# Fitting a minibinder to EvgA

Let's begin with the surface our binder covers: a mostly helical stretch of Yersinia EvgA, a transcription regulator, where greasy side chains mix with loops and polar groups. The binder is a helical protein of 92 residues.

Here is the target: MEVKQVIIQHPCAYTRISIERILKKTLNNESVNIASSVSSIADCHDHLVRFPVTHLVILNLHGEDYTSGDSLSLIVDWLRIHRPSCRVIVIANDFCLNLIKHYFHGVEQVQAVIAQNAPLSHFVTLLKRVFSKPVTPYKKQSYILSKRERTVLALLLQGKSNNDIAVYLQLSNKTISCHKRSAMGKLGIPTLQPMFMNVGIVTHLLNDLIAEV

And the starting binder: HSREELEALFEELFRQFPFDDLPLVLIAFLLYPVLRETGKFEEFARALGFSEEAIRAFERIIEALEADGYSDREMYREFFRHLLAYAARRGR

In silico complex, binder last:
Amino acid sequence: MEVKQVIIQHPCAYTRISIERILKKTLNNESVNIASSVSSIADCHDHLVRFPVTHLVILNLHGEDYTSGDSLSLIVDWLRIHRPSCRVIVIANDFCLNLIKHYFHGVEQVQAVIAQNAPLSHFVTLLKRVFSKPVTPYKKQSYILSKRERTVLALLLQGKSNNDIAVYLQLSNKTISCHKRSAMGKLGIPTLQPMFMNVGIVTHLLNDLIAEV
Amino acid sequence: HSREELEALFEELFRQFPFDDLPLVLIAFLLYPVLRETGKFEEFARALGFSEEAIRAFERIIEALEADGYSDREMYREFFRHLLAYAARRGR
């Protein structure tokens, strides 16, 4: 039985110790080795380079370490290329949680994005499943709207109904609904919507797009 | 365009918004191709609460990134990275 090699990156030592204890309890102490426990992204990267086999990285995505893009580059570029089977769990602050979830949408290596203050039981549940499914090879993320999706959205923003669009484009209503749903997913509307505070126009626009499905 | 010049443009843009409204910039970017194609960007941005200064800063950022040859994916990454960094500085 292969022992899972884990690297933990978080600036708070108490948090790193807590994560180690939770990992060993949840995944069985004999099944997990904490290969490295570091405070900075730079140290995390150096240790990933030195340890050719790493099964899980737990990363903290906070503060000034992220202003240079080093953490995003580590997850999206470096781990994708050099450790494609390595799984990632991201810890983030509450304000940025849904924005970070949106950014990593479709990155299969990122198994979860969790709040720093998430309940312990939520973290335990994620850890019980973290190795239960295979990590598929990286697919190109497509958060950019296709030409057809842009055309459908442009017509919706002009006030046309699904039926009008279907007639105009010579497509079925089902096809129009598929394009709307695909475009909404690429825009991250379901992921970003909980972040909206008191923004009446954006809420109205989102409801109009959703209601036309 | 230098890194410092680009960061200054993003700072100018984000400074125009209350903290809780910062995600609106990302929404505007993601819809920008549709809004530009339909000629509706400035109208939509004003309805979202963009000041005239925010609109100009947004358009300058797009122009700078396009002039430097950024793809749509690369521009999205730059908007997201700058937004996340700005939000982290202000979100305490």

Every structure and verdict here is a computer's prediction of the interface, with no laboratory measurement behind it. Mutations always refer to the binder, and each design is built on, and compared with, the best design so far.

## 1. F19V+F80H

The way I see it, F19V+F80H is a predicted loss for binding. F19 in helix 2 rests on target F95, and F80 in helix 5 sits among target L72, L99 and Y103. The variant cannot be placed reliably, but smaller valine and polar histidine plausibly fill these greasy sites less well.

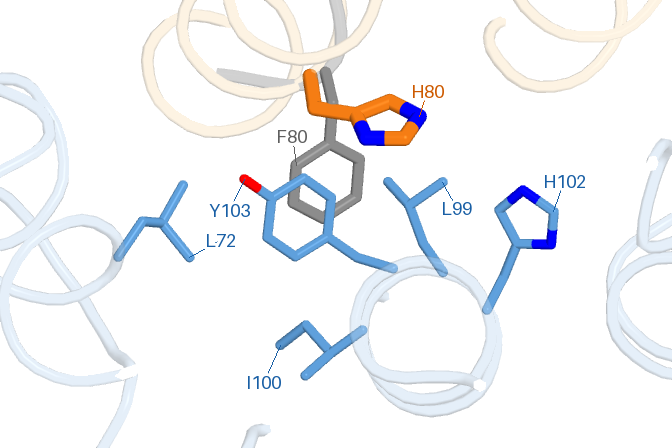
F80H overlaid on the earlier pose near target L72, L99 and Y103, with the old side chain gray, the new one orange and target residues blue. Here and below, any dashes link polar atoms that lie close in one sampled model; the text follows the consensus of the predictions, so the two can differ.

## 2. R3K+F44I+Y76G

The R3K+F44I+Y76G variant is predicted to bind worse, and its position is uncertain. Binder R3 and F44 have no steady partners here, whereas Y76 lies against target Y103 and Y143. I suspect the missing tyrosine ring, though three changes share the result.

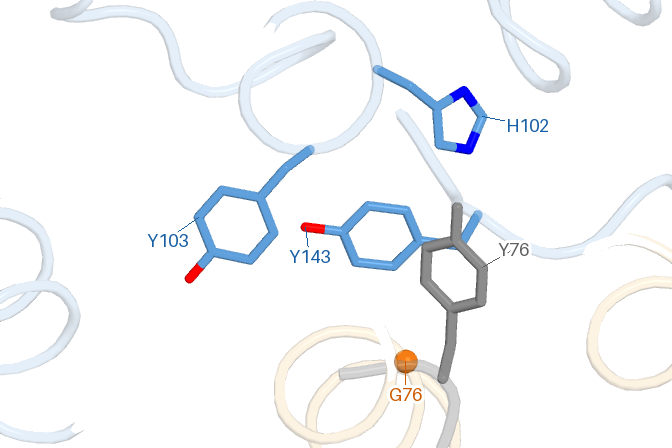
Y76G beside target H102, Y103 and Y143.

## 3. R73F+R77V

Should we make R73F+R77V, recognition is expected to deteriorate. In helix 5, R73 only grazes the target, while R77 forms a salt bridge with target D77. Valine cannot supply that charge, but with no dependable pose, the cause stays open.

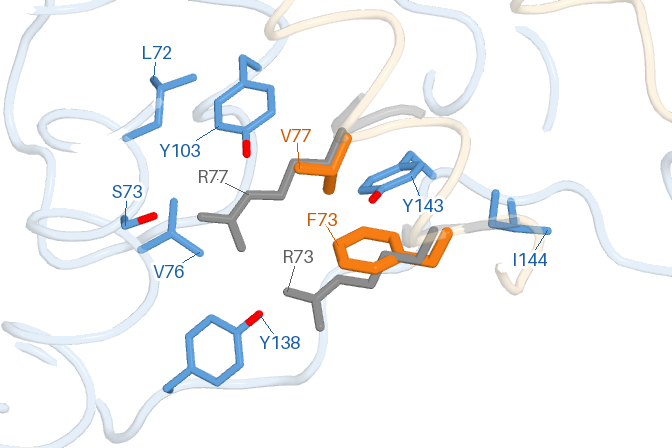
R73F+R77V overlaid on the earlier pose near target V76, Y143 and I144.

## 4. P23V+L30N+D72E

After P23V+L30N+D72E, the binder is predicted to bind tighter. In helix 2, proline 23 touches only target M195; valine also reaches L99, H102 and L192. Binder N30 keeps leucine's contact with target L187. In helix 5, D72 leans on target I144, whereas the longer glutamate forms a salt bridge with target R150. Packing and charge pairing may both help, and we carry all three mutations forward.

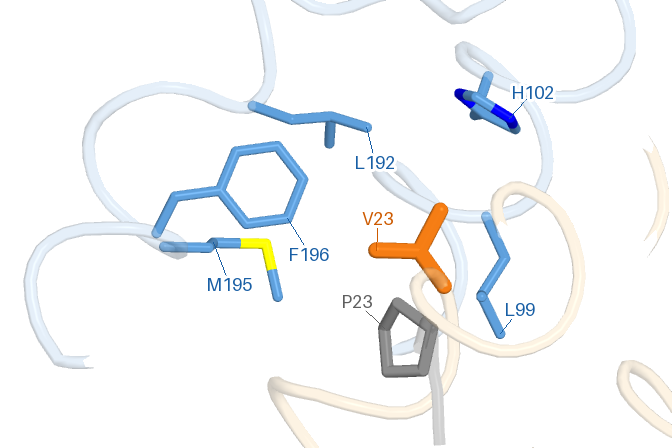
P23V among target L99, H102, L192 and M195.

## 5. F19P+L83I

Carrying F19P+L83I, the binder is impaired in predicted binding. Position 19 lets go of target F95, position 83 lets go of target L99, and binder V23 loses three partners. Proline may disturb helix 2, and isoleucine's branching may fit poorly. We keep design 4.

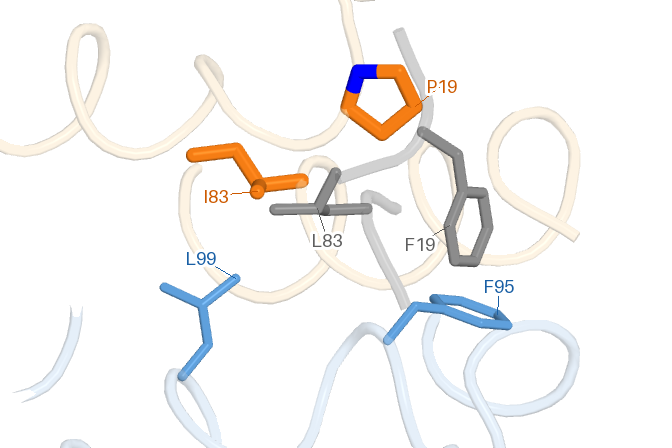
F19P+L83I beside target F95 and L99.

## 6. L26S+A85S+G91L

I read L26S+A85S+G91L as a large predicted loss. Binder L26 lies against target H102, while A85 and G91 just brush target G63 and F95, respectively. No trustworthy arrangement emerges, so the contacts cannot explain the size of the drop.

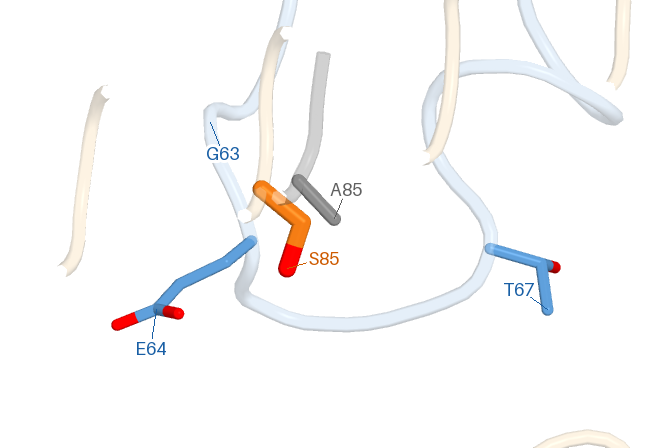
A85S near target G63, E64 and T67.

## 7. F19L+F44N+A87K

The F19L+F44N+A87K variant is judged worse in modelled binding, with no reliable placement. F19 covers target F95, F44 in helix 3 now meets target V202 and L205, and A87 skirts target F95, C96 and L99. Losing two rings and adding polar groups beside greasy surfaces could each hurt.

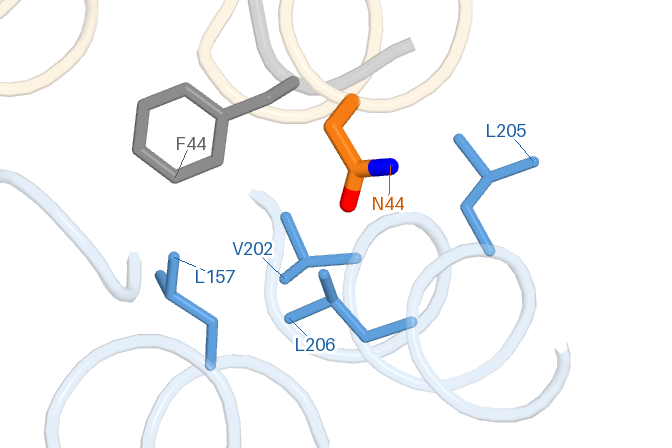
F44N near target V202 and L205.

## 8. R73E+R81L

Make R73E+R81L, and recognition is expected to improve greatly. Binder R73 now pairs with target D77, but also sits near the like charge of target R80. Glutamate instead hydrogen-bonds to target S142 and the Y143 backbone, and rests on I144. Further along helix 5, R81 touches target T67, whereas leucine settles against S68, G69 and L72. Relieved repulsion, new hydrogen bonds and snugger packing may all contribute. Both mutations stay.

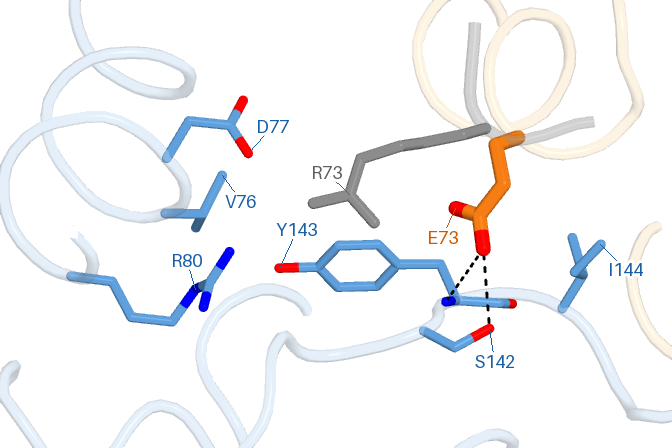
R73E near target D77, R80, S142, Y143 and I144.

## 9. V34Q+F44M

After V34Q+F44M, the binder is predicted to bind far more loosely. V34 in helix 2 nestles against target R150, L153 and A154; glutamine hydrogen-bonds to R150 and touches L209, but leaves the other two. Position 44 trades target V202 for L205. The whole binder shifts, and its F19, V23 and L24 each lose a contact. The new hydrogen bonds apparently cannot repay the lost packing.

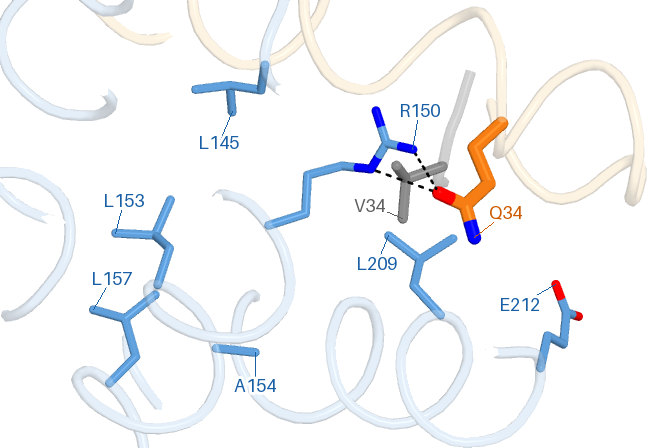
V34Q near target R150, L153, A154 and L209.

## 10. E7R+E73K+L84E

With E7R+E73K+L84E, predicted binding is severely impaired, and the pose is unresolved. Binder E7 has no steady partner. Lysine at 73 cannot accept hydrogen bonds as glutamate can, and glutamate at 84 brings charge where leucine sits among target L61, G63, C96 and I100. Either could be costly.

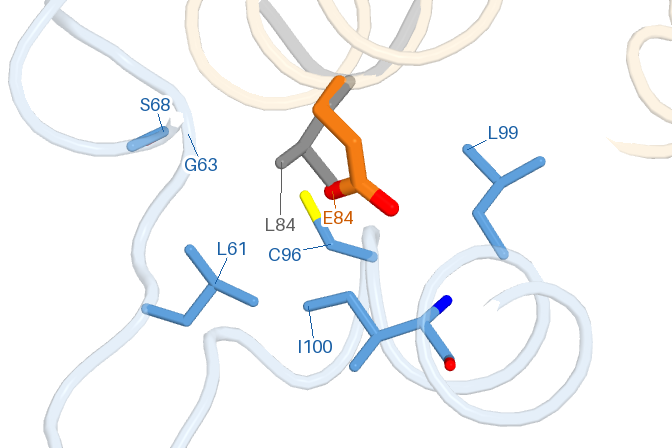
L84E overlaid on the earlier pose near target L61, G63, C96 and I100.

## 11. E72D+L81R

As I see it, E72D+L81R is a large predicted loss. Both positions return to their starting residues. The shorter aspartate keeps target I144 but loses the R150 salt bridge. Arginine gives up target S68, G69 and L72 for a hydrogen bond to the T67 backbone. So E72 and L81 seem valuable, although we cannot separate their shares.

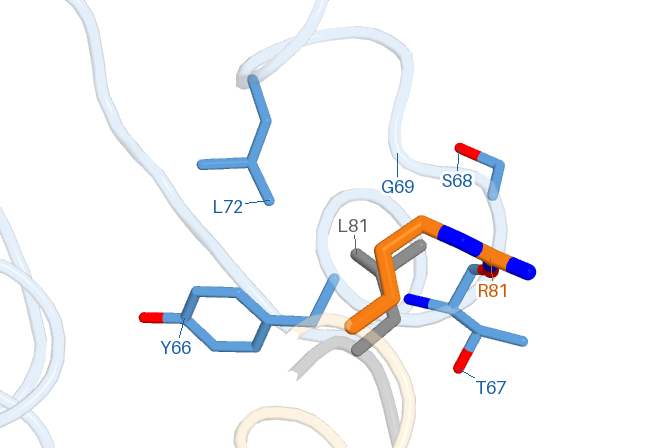
L81R beside target T67, S68, G69 and L72.

## 12. L31G+F80K+L84I

The L31G+F80K+L84I variant comes out far worse in computed binding, with no settled pose. Glycine removes the side chain touching target L187, lysine brings charge toward target L72, L99, I100 and Y103, and isoleucine reshapes the contact beside target C96. Any of these might spoil the hydrophobic fit.

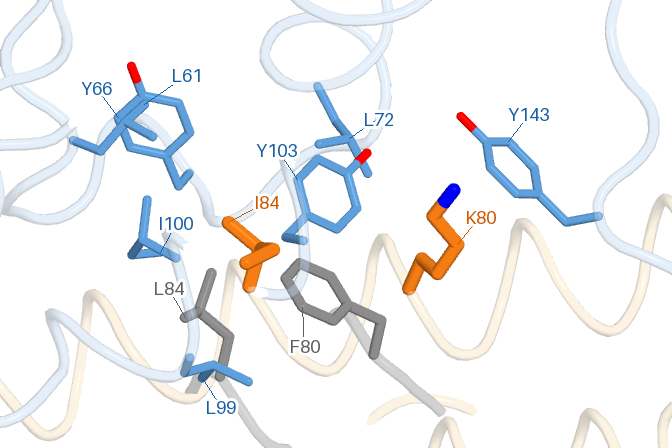
F80K+L84I near target L61, L72, L99, I100 and Y103.

## 13. T38V

Should we make T38V, recognition is expected to improve. Threonine in helix 2 touches only target A154; valine also reaches L157 and Q158. This mutation comes alone, so it earns the credit. Swapping a hydroxyl for a methyl keeps the shape and probably suits this largely nonpolar patch. We carry it forward.

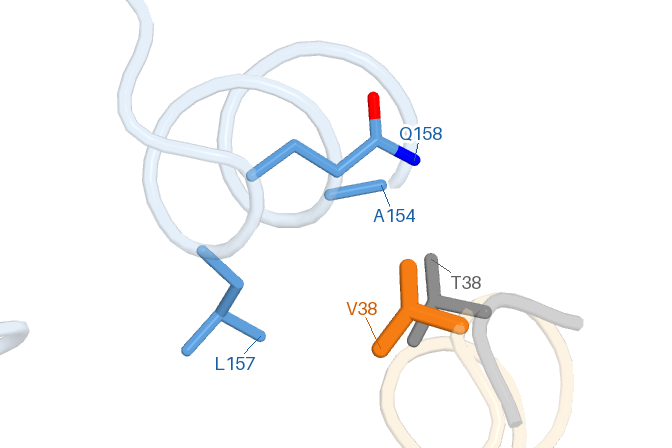
T38V against target A154, L157 and Q158.

## 14. V38N+L81T

After V38N+L81T, the binder is predicted to bind more loosely. Asparagine loses target L157 and hardly reaches A154 and Q158, while threonine only skims target S68, G69 and L72. Both sites appear to prefer nonpolar side chains, though they change together here.

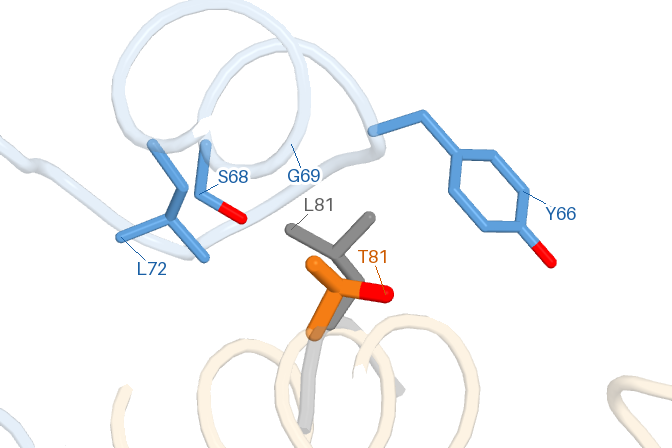
L81T near target S68, G69 and L72.

## 15. L24Y+R36K+H82R

Carrying L24Y+R36K+H82R, the binder is about unchanged in predicted binding. Tyrosine keeps leucine's contacts with target M195 and F196 and adds a hydrogen bond to the M195 backbone, while binder V23 loses M195. Positions 36 and 82 have no steady partners before or after. The extra bond brings no evident benefit, so we keep design 13.

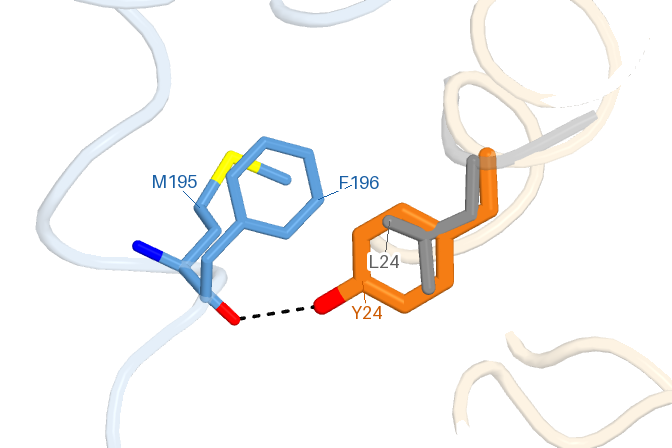
L24Y beside target M195 and F196.

## 16. L48F

To my eye, L48F is a predicted loss for binding. Leucine in helix 3 rests on target F196; phenylalanine meets V199 and V202 instead. Binder K40 and L84 also lose contacts, suggesting that the larger ring unsettles the fit. We leave it out.

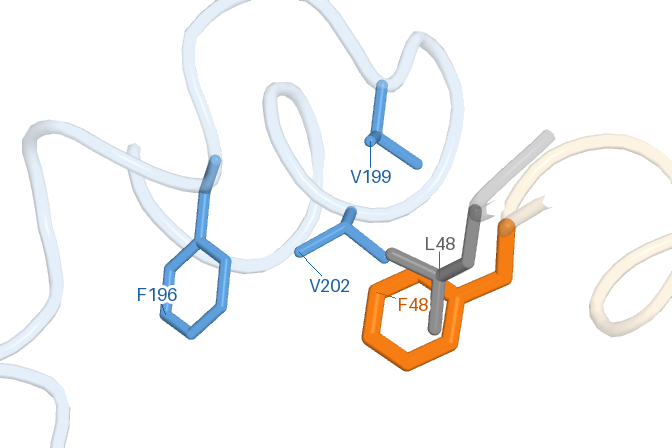
L48F near target F196, V199 and V202.

## What this target wants

The best overall is design 13, carrying P23V+L30N+T38V+D72E+R73E+R81L. It has a confidently modelled interface and far better predicted binding than the start.

Here is its sequence: HSREELEALFEELFRQFPFDDLVLVLIAFNLYPVLREVGKFEEFARALGFSEEAIRAFERIIEALEADGYSEEEMYREFFLHLLAYAARRGR

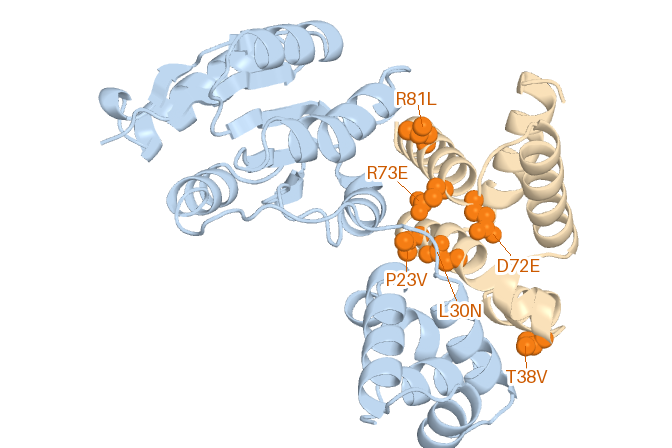
The final complex, with the target pale blue, the binder pale orange and side chains that differ from the start as orange spheres.

The predictions favor a broad hydrophobic face. On binder helix 2, that means F19 against target F95, and compact valines at 23, 34 and 38 against the patches around target M195, L153 and L157. On helix 3, it means F44 against target V202, and leucine at 48 against target F196. On helix 5, F80, L81, L83 and L84 cover the region around target L72, L99 and I100.

They also favor well-placed polar groups: binder E72 reaching target R150, E73 meeting target S142 and the Y143 backbone, and Y76 hydrogen-bonding to target H102 while resting on Y103 and Y143.

They disfavor polar or charged replacements at 34, 38, 80, 81 and 84, positive charge at 73, loss of the rings at 19, 44 and 76, and phenylalanine at 48. Only T38V and L48F come as single changes, so the other preferences remain inferences from combined mutations.